# Tuning a nanobody against a phage head vertex assembly chaperone

The target is a head vertex assembly chaperone from an unclassified member of the Caudoviricetes, the tailed phages. The sequence used here may be just one domain of the protein.

Target sequence: MNLETFEETIHDQLTRLGGEVVSTVKPETRGYTVKLSVDSDMYDVTKFYTESDVATYSPQLVRAQVTNLYKALCQKVLDRNVGEGVLCLM

The binder is a nanobody, numbered sequentially along its chain rather than by an antibody scheme.

Starting design: QVQLQESGGGLVQAGGSLRLSCAASGTISSILVSGWYRQAPGKEREFVATINSRGRTAYADSVKGRFTISRDNAKNTVYLQMNSLKPEDTAVYYCAVRVSSKNLDAYWGQGTQVTVSS

Predicted structure:
């Protein structure tokens, strides 16, 4: 997919998952770093995508990867701050 | 283990209101966040609203200003007040909770049908 569709796919998936999670897509030398974060970047997770990954991956695959990153982020919040800012359900 | 039972769904005309209830039983002291998701036919399940153990809430943009999540700790019940209902709100509504556990287990109710006719 092109970069615009890739970014829209990530944003749309996070909107469906809830929890006020913010995404950024940062260009790097050989691809893109996707970061999911909450609480003004107090907690984050990242995944690197090569230019080939973005070009060849289906939206369905990217949505599944974003869901896994979201779960990892929620676990990180729960491990560090049980019962406070947790809004993740999925 | 947590068991969830939704109620309050039904058929309502556009512009109407419904109040959904989700009664929780079992190990309820471990519940960190509760909420509502919905699934329309042929669509993926989507976020509606959450409330955590400290009362912090979040809403999907499509329902802000119309839906209100609340809870009654004495009854171990979470509510979704749905006002100004639209045909696009038609879905099965699921209550969900996430518990403090090694695997961050999520528990889901069986769902309650909400149908909004024009």
């Amino acid at each position: 997919m092109n970069l615009e569709t890739f970014e829209e796919t990530i944003h749309d998936q996070l909107t469906r998952l809830g929890g006020e999670v913010v995404s950024t897509v940062k260009p790097e030398t050989r691809g893109y770093t996707v970061k999911l974060s909450v609480d003004s970047d107090m907690y984050d997770v990242t995944k690197f995508y090569t230019e080939s990954d973005v070009a060849t991956y289906s939206p369905q695959l990217v949505r599944a990867q974003v869901t896994n990153l979201y779960k990892a982020l929620c676990q990180k919040v729960l491990d560090r701050n049980v019962g406070e800012g947790v809004l993740c359900l999925m | 283990q947590v068991q969830l039972q939704e109620s309050g769904g039904g058929l309502v005309q556009a512009g109407g209101s419904l109040r959904l209830s989700c009664a929780a039983s079992g190990t309820i002291s471990s519940i960190l966040v509760s909420g509502w998701y919905r699934q329309a036919p042929g669509k993926e399940r989507e976020f509606v609203a959450t409330i955590n153990s400290r009362g912090r809430t979040a809403y999907a943009d499509s329902v802000k200003g119309r839906f209100t999540i609340s809870r009654d700790n004495a009854k171990n019940t979470v509510y979704l007040q749905m006002n100004s209902l639209k045909p696009e709100d038609t879905a099965v509504y699921y209550c969900a909770v996430r518990v403090s556990s090694k695997n961050l287990d999520a528990y889901w109710g069986q769902g309650t049908q909400v149908t909004v006719s024009s």

The site combines the target's C-terminal loop, which carries Glu84 and the hydrophobic Val86, Leu87, Leu89 and Met90, with helical residues such as Arg16, Leu17 and Leu78. Glu20 sits in another loop. The nanobody meets this surface with all three CDRs and several framework residues.

Every structure here, and every gain, loss or tie, comes from computation rather than measurement. Each design is compared with the best so far, called the working design.

## 1. K102R

With K102R, predicted binding is about the same as for the starting design. Neither lysine nor arginine at this CDR3 position makes steady contact with the target, so exchanging one positive side chain for another has little to act on. Lys102 stays.

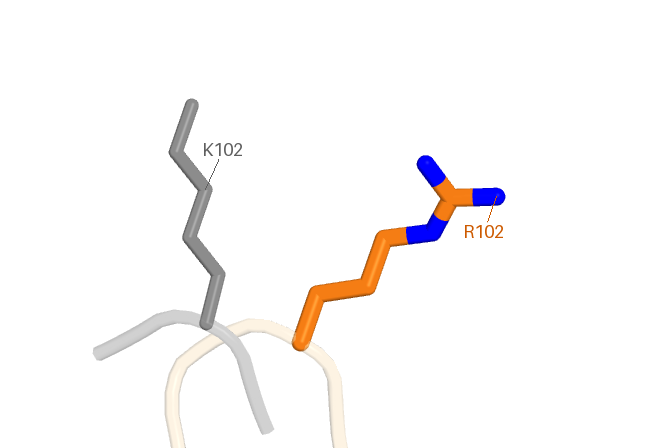
K102R, with the old binder laid onto the new pose and no target residue near enough to draw; in close-ups, old side chains are gray, new ones orange and target residues blue. Each close-up shows one of several predicted models, with close polar atoms joined by dashes; only those that persist from model to model count as bonds in the text.

## 2. T57I

Compared with the working design, the binder carrying T57I shows a gain in predicted affinity. This CDR2 position only grazes the target's Glu20, as either threonine or isoleucine. Elsewhere, the binder's Arg98 gains packing against the target's Leu78, so the benefit may be indirect. Ile57 is carried forward.

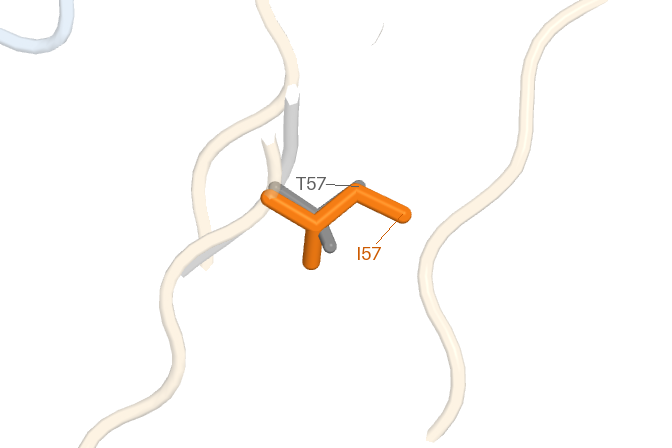
T57I, with no target residue close enough to show.

## 3. A106M

The modelled interaction between the target and the A106M variant suffers badly. Ala106, in CDR3, sits just at the edge of the target's Leu89, and with methionine there is no reliable model of the complex. The longer side chain probably lacks room, however well its greasy character might suit leucine. Ala106 stays.

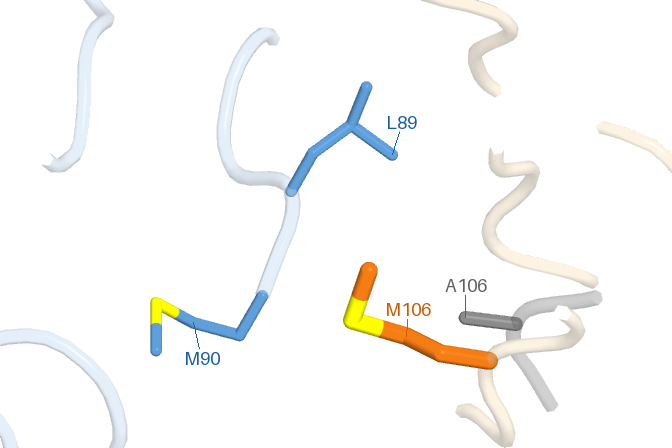
A106M beside the target's Leu89 and Met90.

## 4. A58S

With A58S, predicted binding improves on the working design. Alanine at this CDR2 position rests against the target's Glu20, and serine keeps that contact while adding a hydrogen bond. A small hydroxyl is a natural partner for a carboxylate, which likely explains the gain. Ser58 joins the working design.

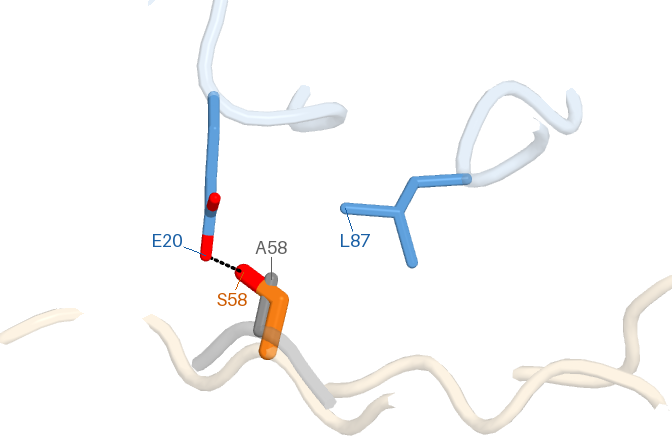
A58S with the target's Glu20 and Leu87.

## 5. R54K

The binder carrying R54K shows essentially no change in predicted affinity. Arg54, in CDR2, packs against the target's Glu84 and forms a salt bridge with it, whereas lysine keeps only the packing. That bridge seems to add little, at least while the position remains long and positive. Arg54 is retained.

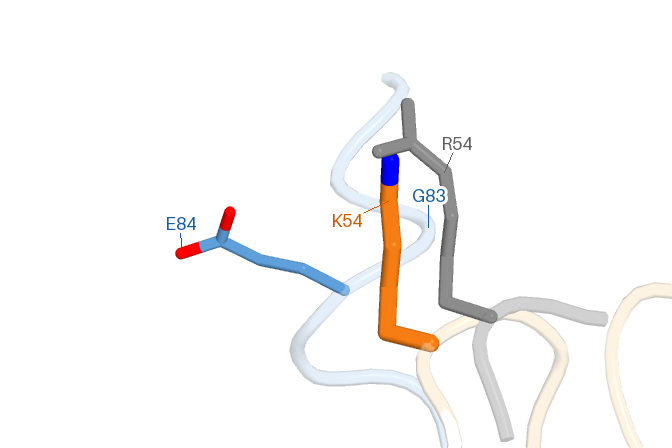
R54K near the target's Gly83 and Glu84.

## 6. G35P + R56H

The computed interaction suffers heavily with G35P + R56H, and no convincing bound arrangement emerges. Gly35, in CDR1, lies at the margin of the target's Leu89. Arg56, in CDR2, forms salt bridges with the target's Glu20 and Asp39 and leans on Leu87.

Proline could distort the backbone, while the shorter, mostly neutral histidine is a poor stand-in for arginine. Either could be responsible, and neither is kept.

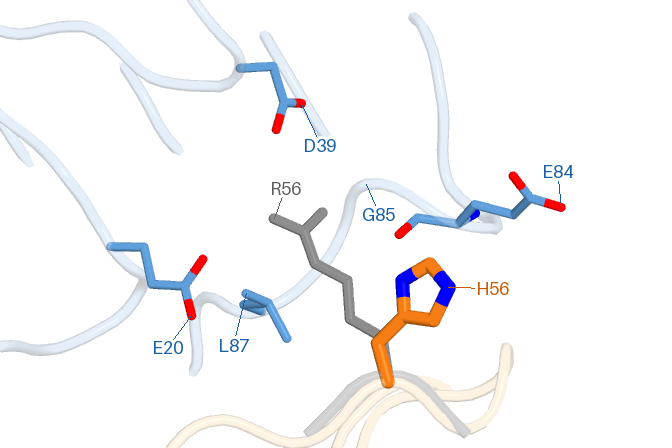
R56H, with the variant laid onto the earlier pose, among the target's Glu20, Asp39, Glu84, Gly85 and Leu87.

## 7. S34A

Relative to the working design, S34A improves predicted binding. Both serine and alanine at this CDR1 position merely brush the target's Leu89, and the binder's Arg98 actually loses its hydrogen bond to that residue's backbone. The contacts do not explain the gain, though a small nonpolar side chain may sit more comfortably beside leucine. Ala34 is adopted.

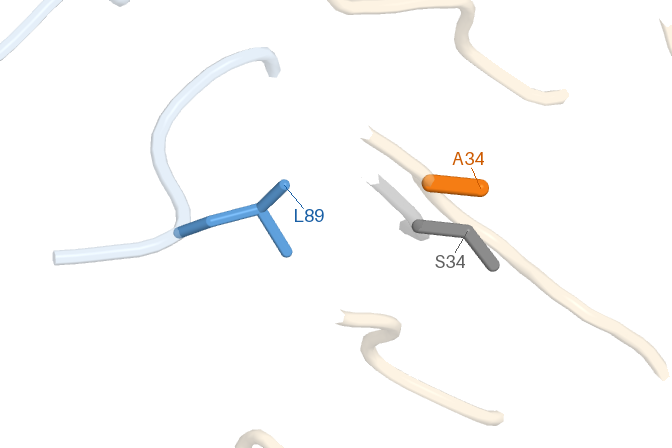
S34A next to the target's Leu89.

## 8. S58A

Compared with the working design, the binder carrying S58A shows a loss of predicted affinity. The reversion preserves packing on the target's Glu20 but removes the hydrogen bond. A new bond from the binder's Asn52 to the target's Glu84 backbone apparently does not compensate. This supports a real role for the hydroxyl, and Ser58 stays.

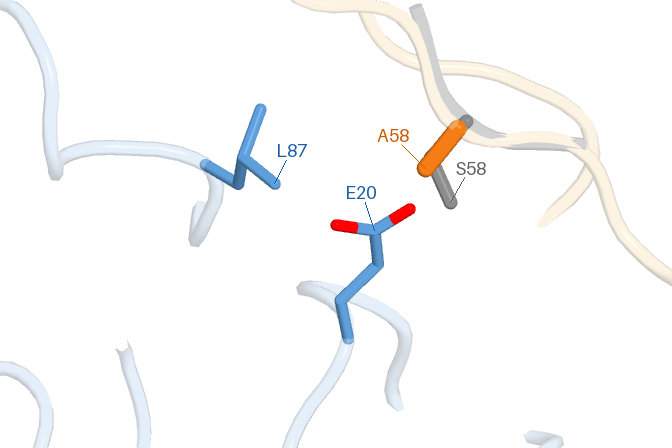
S58A with the target's Glu20 and Leu87.

## 9. S100K + S101G

The modelled interaction benefits from S100K + S101G. Neither CDR3 position holds a steady contact with the target, before or after, but the binder's Ala106 now packs against the target's Leu89.

Glycine might let the loop settle differently, and lysine adds positive charge in the neighborhood of the target's Glu84. The credit cannot be divided, and both enter the working design.

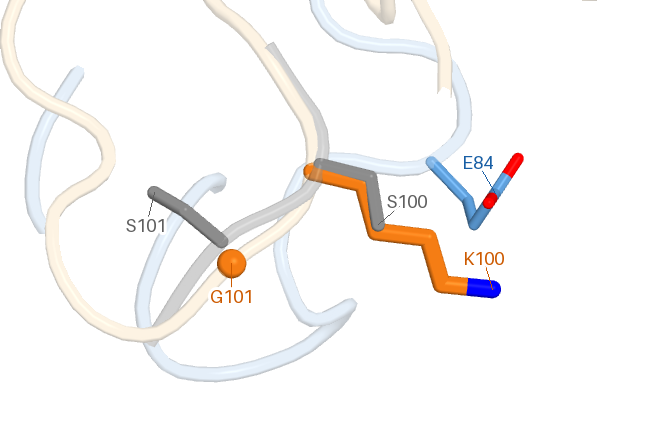
S100K + S101G with the target's Glu84.

## 10. R98I

With R98I, predicted binding deteriorates sharply, and the complex can no longer be modelled with confidence. Arg98, in CDR3, packs against the target's Leu78 and Leu89 and hydrogen-bonds to the backbone of Cys88. Isoleucine is hydrophobic, but it lacks both the reach and the polar tip that appear to matter here. Arg98 stays.

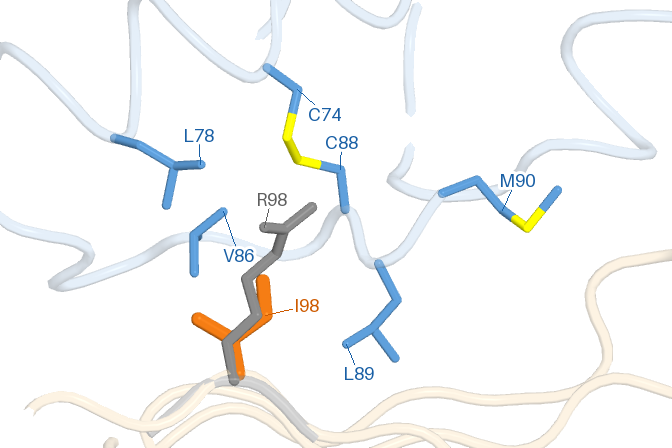
R98I, laid onto the earlier pose, among the target's Cys74, Leu78, Val86, Cys88, Leu89 and Met90.

## 11. G35R + R98K

The binder carrying G35R + R98K shows a large loss of predicted affinity, with no dependable docked structure. Lysine keeps the charge at position 98, but may not reproduce arginine's packing and its bond to the target's Cys88. Meanwhile, position 35 gains a bulky, charged side chain beside the target's Leu89. This design cannot tell us whether lysine alone would be tolerated, and both substitutions are dropped.

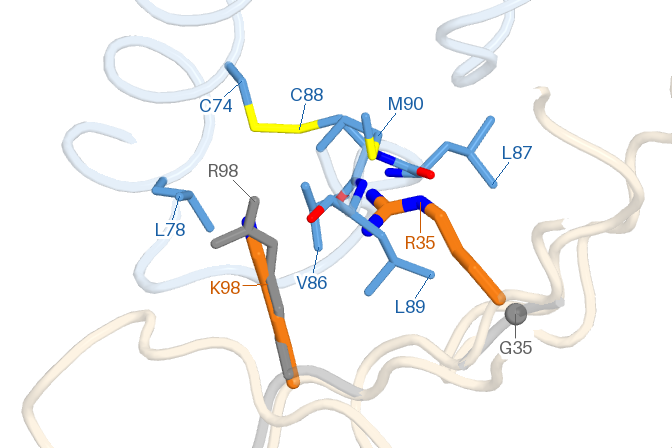
G35R + R98K, laid onto the earlier pose, with the target's Cys74, Leu78 and Val86 through Met90.

## 12. I57K

The computed interaction is largely unaffected by I57K. Like isoleucine, lysine only skims the target's Glu20, and it forms no salt bridge despite the opposite charge. Since such different side chains fare alike, the earlier gain over threonine is unlikely to reflect a specific hydrophobic contact. Ile57 remains.

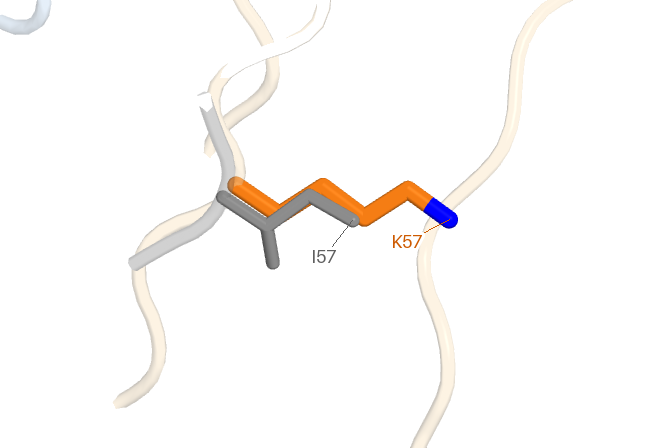
I57K, with no target residue within drawing range.

## 13. A34D

With A34D, predicted binding falls far below that of the working design. Aspartate still only brushes the target's Leu89, but the surrounding contacts shift. The binder's Leu32 and Glu46 lose their packing on the target's Gly83 and Arg16, and its Asn52 loses a hydrogen bond to the Gly85 backbone.

Other contacts appear, including the binder's Thr50 against Leu89, without making up the loss. A charge in this nonpolar setting is probably costly, fitting the preference for alanine over serine. Ala34 stays.

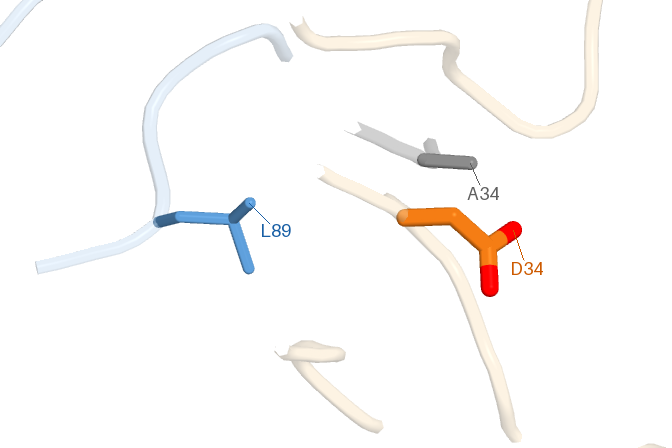
A34D next to the target's Leu89.

## 14. V33L

The binder carrying V33L shows a steep drop in predicted affinity. Val33, in CDR1, nestles against the target's Val86, Leu87 and Leu89, and leucine loses the Val86 contact. The binder's Asn52 and Arg54 also let go of the target's Gly85, although its Phe47 gains packing on Leu17. The longer, differently branched side chain seems to unsettle the fit to the C-terminal loop. Val33 is retained.

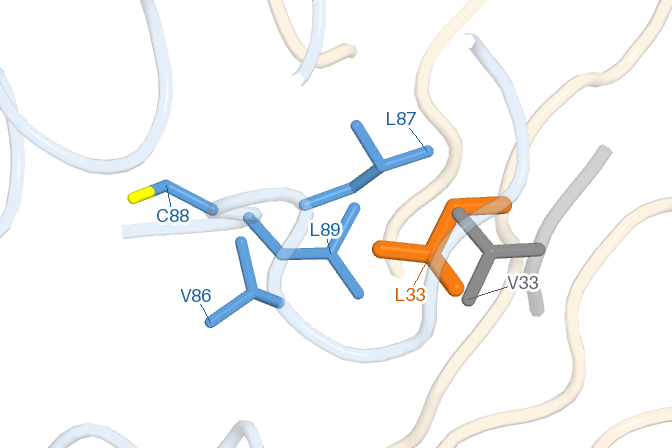
V33L against the target's Val86, Leu87, Cys88 and Leu89.

## 15. G101V

The modelled interaction suffers with G101V. Neither residue makes steady contact with the target, but the binder's Ala106 loses its packing on the target's Leu89, while its Lys100 gains a salt bridge to Glu84. Valine restricts the backbone more than glycine does, so CDR3 may settle less favorably despite the new charge pair. Gly101 stays.

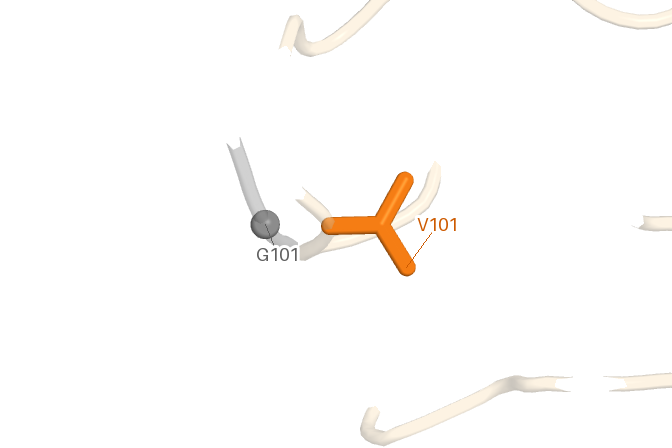
G101V, with no target residue close enough to show.

## 16. R98S

With R98S, predicted binding deteriorates severely, leaving no trustworthy model of the complex. Serine can form hydrogen bonds, but is probably too short to reach the target's Cys88 backbone or cover Leu78 and Leu89. Together with the isoleucine result, this suggests that neither polarity nor hydrophobicity alone replaces arginine. Arg98 remains.

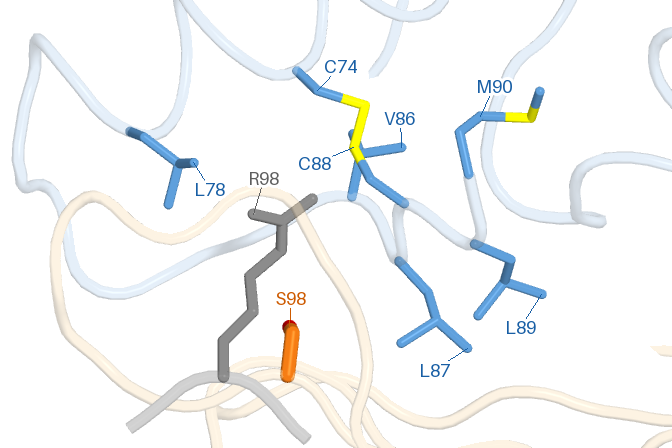
R98S, laid onto the earlier pose, with the target's Cys74, Leu78 and Val86 through Met90.

## 17. V33I

The binder carrying V33I shows a loss of predicted affinity, though a milder one than with leucine. Isoleucine keeps valine's contacts with the target's Val86, Leu87 and Leu89. However, the binder's Asn52 loses its hold on Gly85 and Leu87, and its Ala106 comes off Leu89, while Thr50 and Arg98 gain contacts there. Even one extra carbon appears to disturb the neighbors, so Val33 stays.

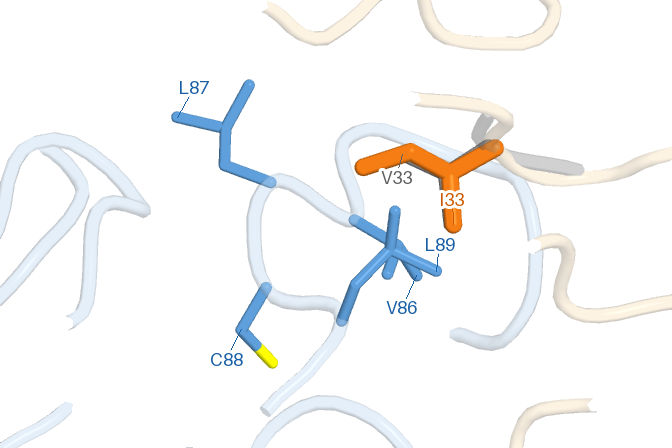
V33I against the target's Val86, Leu87, Cys88 and Leu89.

## What this target wants

The best design carries S34A + T57I + A58S + S100K + S101G. It is predicted to bind far better than the starting design, with a confidently modelled interface.

Final design: QVQLQESGGGLVQAGGSLRLSCAASGTISSILVAGWYRQAPGKEREFVATINSRGRISYADSVKGRFTISRDNAKNTVYLQMNSLKPEDTAVYYCAVRVKGKNLDAYWGQGTQVTVSS

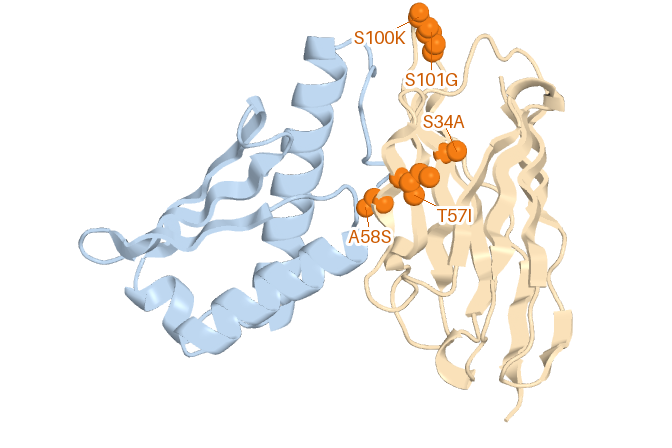
The final complex, with the target in pale blue, the binder in pale orange and side chains that differ from the start as orange spheres.

The predictions favor a close fit around the target's C-terminal loop. On the binder, that means valine at position 33 against Val86, Leu87 and Leu89, and alanines at 34 and 106 beside Leu89. Position 98 favors arginine, which combines packing with a hydrogen bond to the target's backbone. The binder's Asn52 also bonds to this loop, while framework residues Tyr37, Phe47 and Trp108 collectively cover the target's Arg16, Leu17 and Met90, although these binder positions are untested.

At the target's Glu20, the models favor a serine hydroxyl from binder position 58, alongside the salt bridge from Arg56. In CDR3 they favor Lys100 with Gly101, where glycine beats valine. Positions 54, 57 and 102 are more forgiving, each accepting either of the residues compared in its neutral swap.

The predictions argue against extra bulk at 33 or 106, a negative charge at 34, and short replacements for Arg98. Gly35 and Arg56 are sensible to keep, though they change only in paired substitutions. Around this target's Leu89, fit appears to count for more than added hydrophobic surface.